# Designing an antibody Fv against phosphocarrier protein HPr

Target, HPr: MTARTVTLGSKSGLHARPAAMFVQKAKSFQSQISLSKNDKTVNGKSILSVISLGALKGDQVLLQTNGEDADAALENLAGLLEQDLG

Starting Fv, numbered sequentially along each chain (H: heavy, L: light; target residues have no prefix): VH: EVQLVQSGAEVKKPGASVKVSCKASGYTFSVSTLHWVRQAPGQGLEWIGGIHPRLGTKKYRQKFQGRVTMTADTSTSTVYMELSSLRSEDTAVYYCARNLFIIDGRIIRLYNAVWGQGTLVTVSS VL: DVQVTQSPSSLSASVGDRVTITCRSSQSALDDDGQNQLSWYLHKPGKAPQLLIYEASIRASGVPDRFSGSGSGTDFTLTISSLQPEDFATYYCMQRRGGSLTFGQGTKVEIK

The two are predicted to dock like this:
Amino acid sequence: MTARTVTLGSKSGLHARPAAMFVQKAKSFQSQISLSKNDKTVNGKSILSVISLGALKGDQVLLQTNGEDADAALENLAGLLEQDLG
Amino acid sequence: EVQLVQSGAEVKKPGASVKVSCKASGYTFSVSTLHWVRQAPGQGLEWIGGIHPRLGTKKYRQKFQGRVTMTADTSTSTVYMELSSLRSEDTAVYYCARNLFIIDGRIIRLYNAVWGQGTLVTVSS
Amino acid sequence: DVQVTQSPSSLSASVGDRVTITCRSSQSALDDDGQNQLSWYLHKPGKAPQLLIYEASIRASGVPDRFSGSGSGTDFTLTISSLQPEDFATYYCMQRRGGSLTFGQGTKVEIK
Repeated sequence: MTARTVTLGSKSGLHARPAAMFVQKAKSFQSQISLSKNDKTVNGKSILSVISLGALKGDQVLLQTNGEDADAALENLAGLLEQDLG
Repeated sequence: EVQLVQSGAEVKKPGASVKVSCKASGYTFSVSTLHWVRQAPGQGLEWIGGIHPRLGTKKYRQKFQGRVTMTADTSTSTVYMELSSLRSEDTAVYYCARNLFIIDGRIIRLYNAVWGQGTLVTVSS
Repeated sequence: DVQVTQSPSSLSASVGDRVTITCRSSQSALDDDGQNQLSWYLHKPGKAPQLLIYEASIRASGVPDRFSGSGSGTDFTLTISSLQPEDFATYYCMQRRGGSLTFGQGTKVEIK
């Protein structure tokens, strides 16, 4: 139920450092985390899965969170995705 | 659990359009593409297309390109499929369907599929 | 375009028989994670299709263990080890690739 469409702000999209930062932060939440682009959905706590999404700066992704801390995870991770982390 | 409830049967004349709805209820972790599949009398299952209800991403089978439009209304959790320029060959039961996914280790894995009850669309003069 | 062909198109069998249905795709069903995006469905008149097998070999919840799936890549098999009265139906394989679904033409299993 907790979901938000987010536009990626990082120049590298979800690759290299921005992807690593997202996954590290996602792992700090109890909630299950997923990211979707087009018809592909990946585990937001898996670096290989996140990179495989092929998401670039300016792409829209759907962030979904589920668990006791789902609202906090959504706000924090959405903010991270929108920032330019390089 | 997740349920898909479709709009009721329709009777249409050739050349008209029909709009079938599919309302989702129940909680799902992963919002996924909702697919439309039909079965004409004496025929097999035929995929029409799909729409991701949050991202708006659509894909239609080439056969239906130009005649089918899928839309989603997130406020009502409802997806619509509209088929135009109807012919008698479009007489069929139309289903909506969605795969349900769960995180299984590092991958996302299907654990179930949900189908609507079907909507009979009859096209006749 | 993906093409999916089932064999046979129909068969007659008795309760207790072992039934084998094959499915061949023109394009590999393996996805980026190495999983076969190939499912088997049971369909009876007046009812929605019922998922039997997903990822080529995994039984869906509540599906009896007499149903099994095998294969990888382009060639797949559904086996019913001992046919029961409720198993007379039409069976479909379905491949998911690139956001598209492709059904086989179906195999009707009829009582002998």

Every structure and every effect on binding described here is computed, not measured in an experiment.

## The contacts around target residues 36–40

Variant 1. Is H:H52M with L:G99H likely to gain or lose affinity for HPr?

Prediction: It is likely to lose a great deal. In the parent, meaning the best design so far, H:H52 lightly touches S36, N38 and L62, and L:G99 makes a backbone hydrogen bond to D39. Glycine allows backbone shapes that histidine disfavors, so that bond may suffer. The variant cannot be placed reliably on the target, however, and either mutation could be responsible.

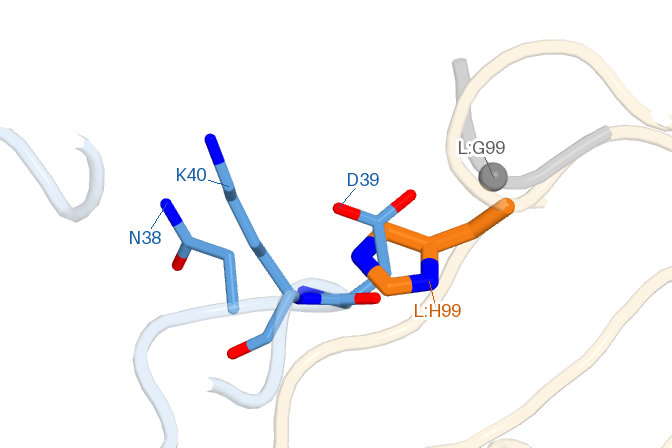
L:G99H is overlaid on the parent's pose, with the old residue gray, the new side chain orange and target residues N38, D39 and K40 blue. The close-ups each come from a single predicted structure, whose polar contacts are dashed; the text follows the consensus of the predictions, so the two can differ.

Variant 2. Does H:L55N with L:D32N show enhanced affinity over the parent?

Prediction: No, expected affinity is greatly diminished. In the parent, H:L55 nestles against S36, K37, N38, V61 and L62, while L:D32 forms a salt bridge with K40. The variant's binding geometry is uncertain, but asparagine plausibly gives up nonpolar packing at one site and charge pairing at the other.

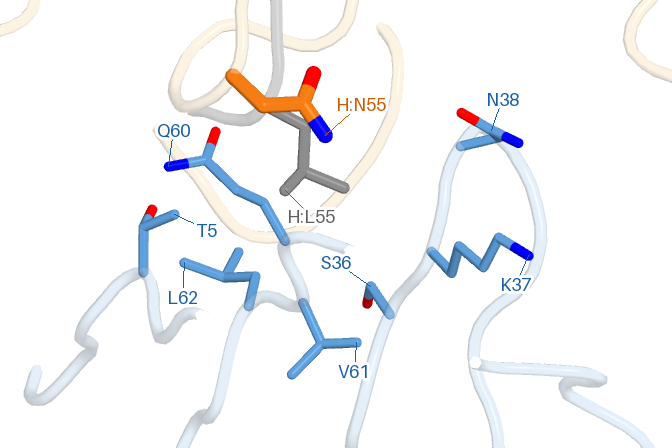
H:L55N is overlaid on the parent's pose near S36, K37, N38, V61 and L62.

## CDR-H1 and CDR-H2 along the target's strands

Variant 3. How would H:F29Y with H:T57L change engagement with the target?

Prediction: It sharply weakens modelled engagement, leaving no dependable bound structure. The parent's H:F29 rests against Q32, S34 and N66, and H:T57 against N38. The added hydroxyl may not fit, or leucine may be a poorer neighbor than threonine for the amide of N38.

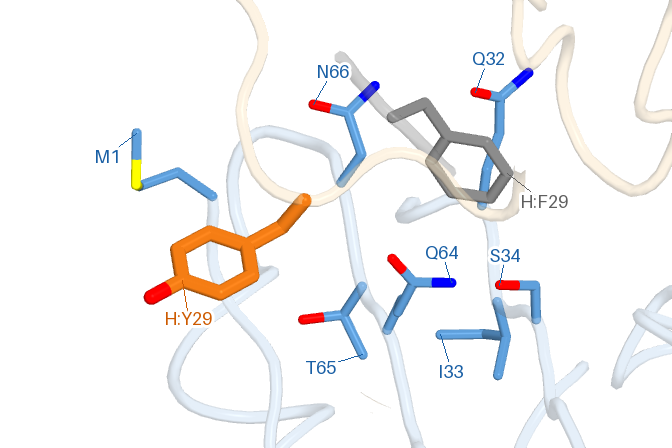
H:F29Y is superimposed on the parent's pose beside Q32, S34 and N66.

Variant 4. Does H:F29N with H:H52S improve binding, or is it a liability?

Prediction: It is a serious liability for computed binding. Both mutations replace a ring with a smaller polar group, which could reduce contact around Q32, S34 and N66 and around S36, N38 and L62. The model is too uncertain to show what the new side chains touch.

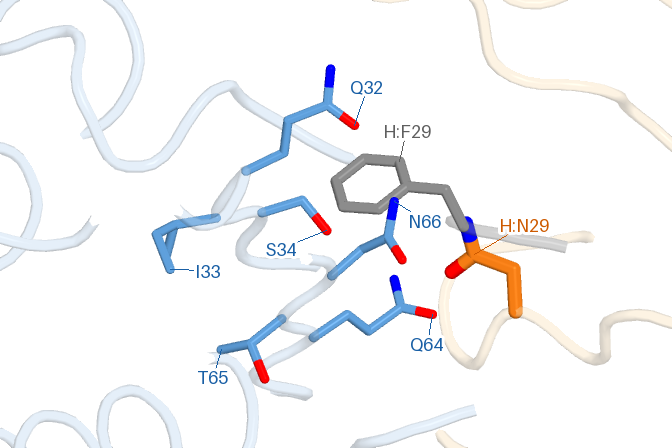
H:F29N is laid onto the parent's pose near Q32, S34, Q64 and N66.

Variant 5. Is H:F29Y with H:H52M likely to gain or lose affinity?

Prediction: A large loss is likely, and no trustworthy pose emerges. Each mutation has already fared badly with another partner. Disturbing the rings next to N66 and L62 may be costly, but neither mutation is tested alone, so the blame cannot be divided.

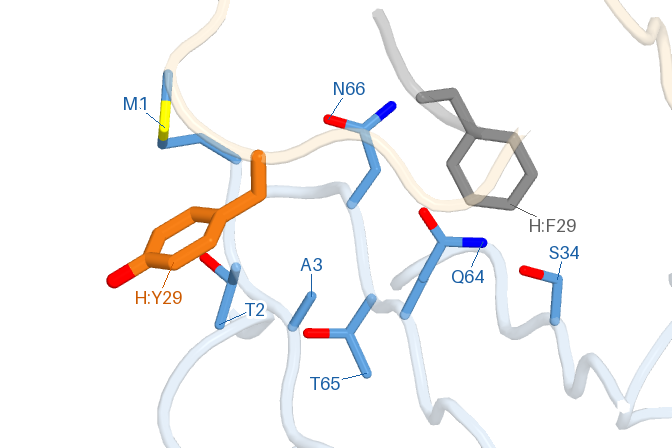
H:F29Y is overlaid on the parent's pose with M1, S34, Q64 and N66 nearby.

## CDR-H3 and the other binding loops

Variant 6. Does H:F29S with H:G105P show enhanced affinity over the parent?

Prediction: No, predicted affinity falls steeply. Serine removes the ring beside Q32, S34 and N66, and proline replaces a glycine that makes a backbone hydrogen bond to N43. Proline restricts the backbone and lacks an amide hydrogen, so it may distort the loop, though no reliable structure confirms this.

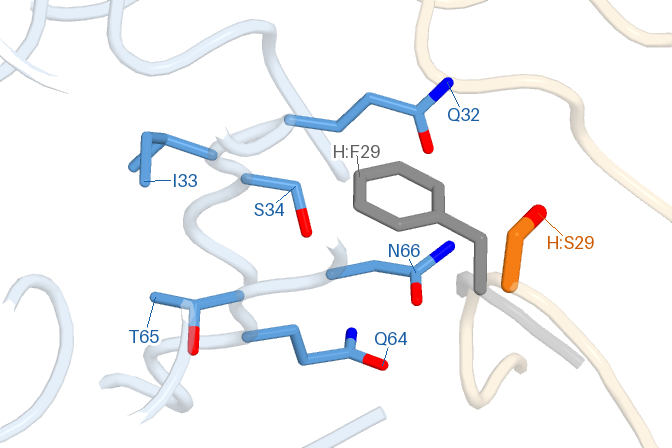
H:F29S is shown beside Q32, S34 and N66.

Variant 7. How would H:R54W with H:R106N change engagement?

Prediction: Engagement is expected to weaken greatly. In the parent, H:R54 lies against L62 and H:R106 has a backbone hydrogen bond with S49. A rigid indole may fit poorly where arginine's flexible chain meets L62, but the variant's contacts are unresolved.

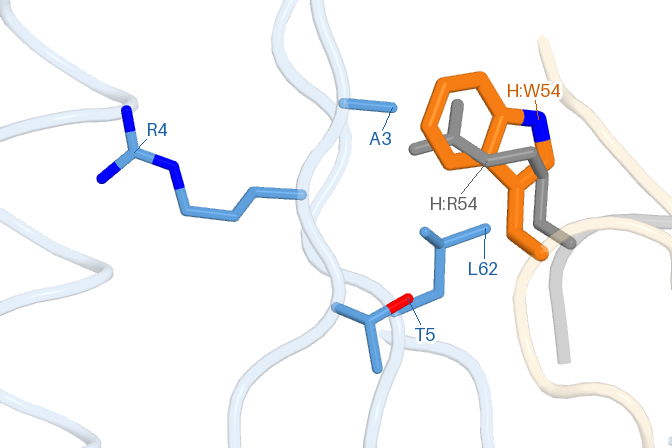
H:R54W is shown with A3, R4, T5 and L62.

Variant 8. Does H:R54L with L:D32Q improve binding, or is it a liability?

Prediction: It is a liability for modelled binding, though a smaller one than the preceding variants. Its placement is again uncertain. Leucine might preserve some of the contact H:R54 makes with L62, whereas neutral glutamine cannot keep the salt bridge to K40. The starting design remains the parent.

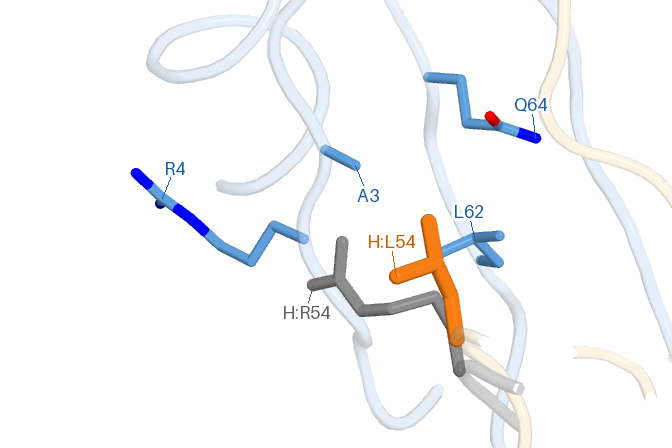
H:R54L appears near A3, R4, L62 and Q64.

Variant 9. Is H:F29R with H:R106D likely to gain or lose affinity?

Prediction: It is likely to gain affinity. H:R29 gives up the phenylalanine's packing against Q32, S34 and N66 and only grazes M1, while H:Y27 loses its own packing against M1. H:D106 retains the backbone hydrogen bond to S49 and adds contact with S46.

The ring at H:29 is therefore dispensable, at least in this pairing. A short acidic side chain may suit the serines near H:106, although neither mutation can be credited separately. Both carry forward into the new parent.

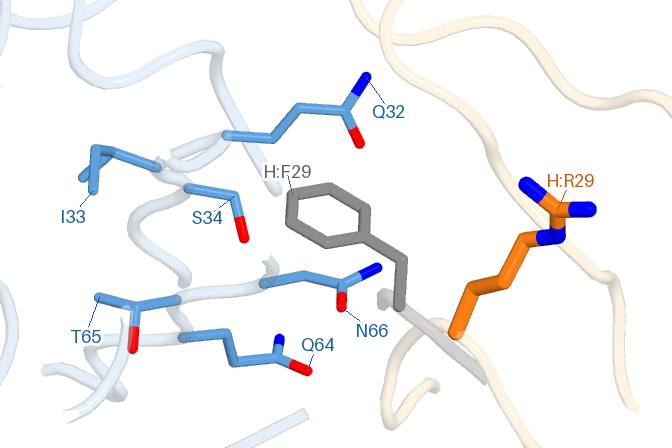
H:F29R is shown with Q32, S34, Q64 and N66.

Variant 10. Does H:T28W with H:D106Y show enhanced affinity over this parent?

Prediction: No, computed affinity is much diminished, with no convincing bound arrangement. The parent's H:T28 just brushes M1, and H:D106 contacts S46 and S49. Large aromatic rings may crowd either site.

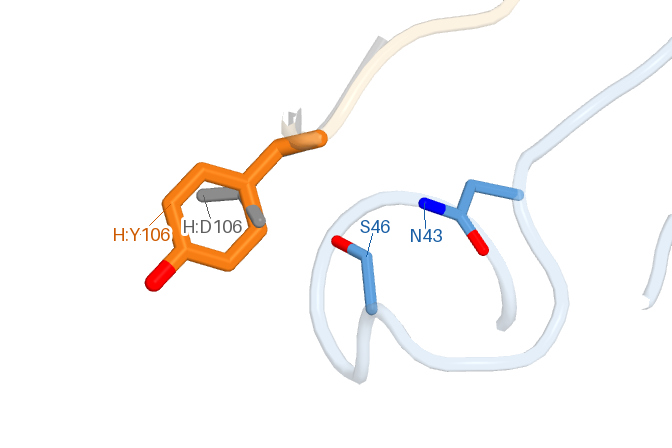
H:D106Y appears beside N43 and S46.

Variant 11. How would H:V31A with H:D106I change engagement?

Prediction: It weakens predicted engagement severely. In the parent, H:V31 and H:D106 make backbone hydrogen bonds to Q64 and S49, respectively. Such bonds can survive a mutation, but this model is too uncertain to tell. Asparagine, tyrosine and isoleucine at H:106 all occur in losing pairs, which suggests, without proving, a preference for aspartate.

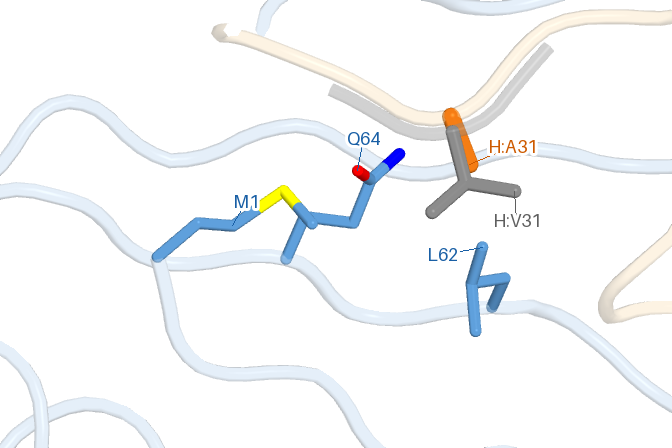
H:V31A is shown near M1, L62 and Q64.

## The strand surface from L62 to N43

Variant 12. Does H:S30A with H:H52P improve binding, or is it a liability?

Prediction: It is expected to be a major liability. The parent's H:S30 only skims Q64, as H:H52 does N38 and L62, and the variant has no well-defined pose. Such light contacts do not explain the loss. Every replacement of H:H52 accompanies a large drop, so the histidine may help shape CDR-H2.

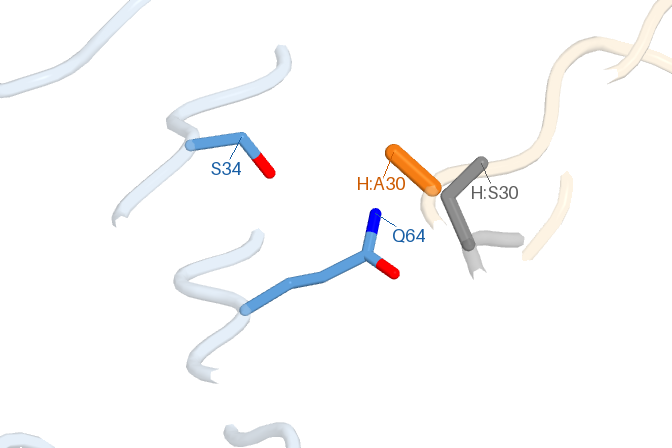
H:S30A is shown beside S34 and Q64.

Variant 13. Is H:L55T with H:I108Y likely to gain or lose affinity?

Prediction: It is likely to lose heavily. The parent's H:L55 fits against S36, K37, V61 and L62, and H:I108 against T41, V42 and N43. The new contacts cannot be established. Threonine, like asparagine earlier, may be too polar to replace leucine, and tyrosine may be too bulky for its site.

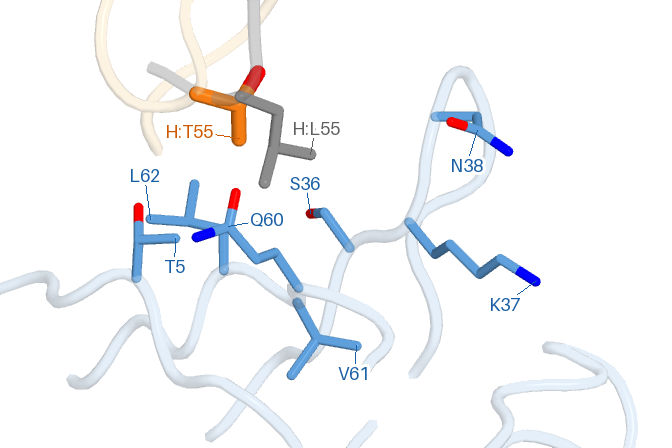
H:L55T appears among S36, K37, V61 and L62.

Variant 14. Does H:I103W with H:I108L show enhanced affinity over the parent?

Prediction: Yes, modelled affinity is enhanced. H:W103 keeps the isoleucine's contacts with Q32 and N43, extends across I33 and S34, and adds a hydrogen bond to Q32. An indole offers both a broad face and a hydrogen-bond donor, which plausibly suits this partly polar surface.

H:L108 keeps V42 and N43 but lets go of T41, against which H:F101 and H:L110 now pack. The backbone hydrogen bond to N43 passes from H:G105 to H:D106, which loses its bond to S49. The gain may reflect this wider rearrangement of CDR-H3, and both mutations carry forward.

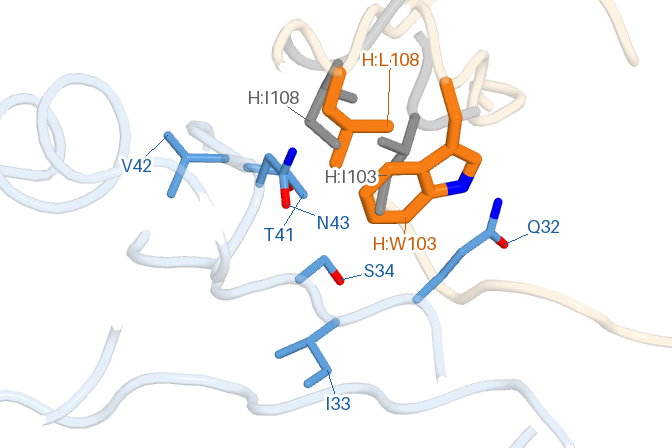
H:I103W and H:I108L are shown with Q32, I33, S34, T41, V42 and N43.

## The region around K40 and the interface edges

Variant 15. How would H:L34V with L:D33Q change engagement?

Prediction: It strengthens computed engagement. Neither leucine nor valine at H:34 makes lasting contact with the target. L:D33 lightly touches K40 and S52, and L:Q33 is similarly tentative at V42, S49 and S52. These contacts do not explain the gain, which may be indirect. Both mutations join the parent.

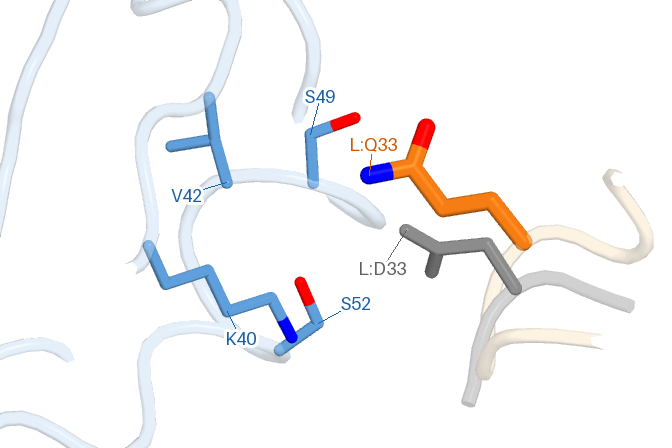
L:D33Q is shown near K40, V42, S49 and S52.

Variant 16. Does H:S30E with H:L110E improve binding, or is it a liability?

Prediction: It is a liability for predicted binding. H:E30 presses against Q64, where serine only brushes M1 and Q64, and H:L108 regains T41. However, H:E110 trades leucine's packing against T41 for glancing contact with T41 and D39. Lost packing and a negative charge near acidic D39 may outweigh the additions, and the parent stays as it is.

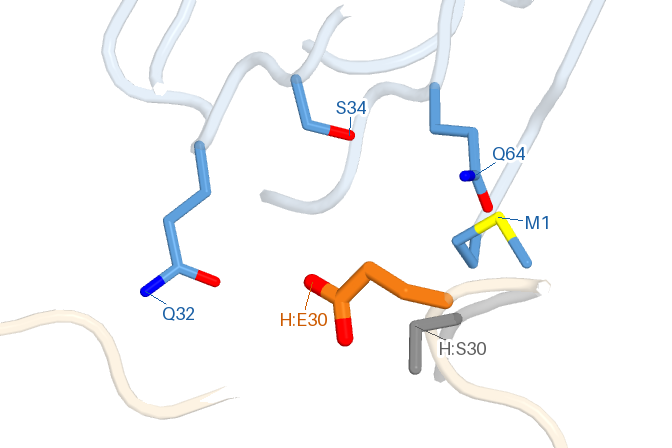
H:S30E appears with M1, Q32, S34 and Q64.

Variant 17. Is H:N99Q with L:D32S likely to gain or lose affinity?

Prediction: It is likely to lose affinity. H:N99 has no steady target contact, and H:Q99 only just reaches D39. L:S32 replaces the salt bridge to K40 with a hydrogen bond. Elsewhere, H:L108 exchanges N43 for T41, and H:L110 loses its packing against T41. Losing the charge pair is a plausible cause, consistent with the variants containing L:D32N and L:D32Q. Neither mutation is kept.

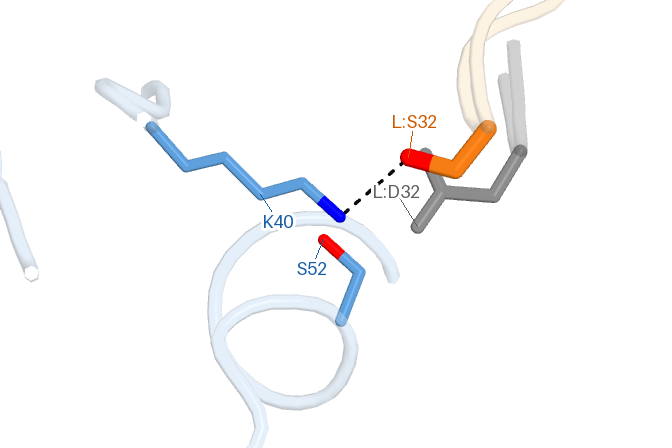
L:D32S is shown beside K40 and S52.

## The whole interface

The best design is variant 15, predicted to bind far better than the start. It carries H:F29R, H:L34V, H:I103W, H:R106D, H:I108L and L:D33Q, and its interface is modelled with confidence.

Final sequence: VH: EVQLVQSGAEVKKPGASVKVSCKASGYTRSVSTVHWVRQAPGQGLEWIGGIHPRLGTKKYRQKFQGRVTMTADTSTSTVYMELSSLRSEDTAVYYCARNLFIWDGDILRLYNAVWGQGTLVTVSS VL: DVQVTQSPSSLSASVGDRVTITCRSSQSALDDQGQNQLSWYLHKPGKAPQLLIYEASIRASGVPDRFSGSGSGTDFTLTISSLQPEDFATYYCMQRRGGSLTFGQGTKVEIK

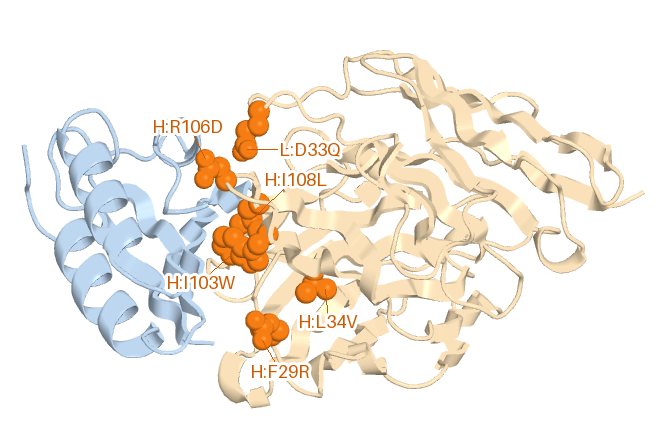
The final complex shows the target in pale blue, the binder in pale orange and the side chains that differ from the start as orange spheres.

Because the mutations come in pairs, preferences at single positions are inferences. The predictions favor a CDR-H3 that covers Q32–S34 and T41–N43. That means a broad, hydrogen-bonding tryptophan at H:103, nonpolar packing from H:F101, H:L108 and H:L110, and aspartate at H:106 with its backbone bond to N43.

Around that loop, they favor leucine at H:55 against S36, K37, V61 and L62, flexible arginine at H:54 against L62, small polar threonine at H:57 hydrogen-bonding to N38, and a negative charge at L:32 facing K40. H:V31 and L:G99 supply backbone bonds to Q64 and D39.

The predictions argue against neutralizing L:D32, making H:55 polar, placing an acid at H:110 near D39, or putting bulky hydrophobic residues at H:106. They also discourage proline at H:105 and replacing H:H52, however slight its contact with the target looks.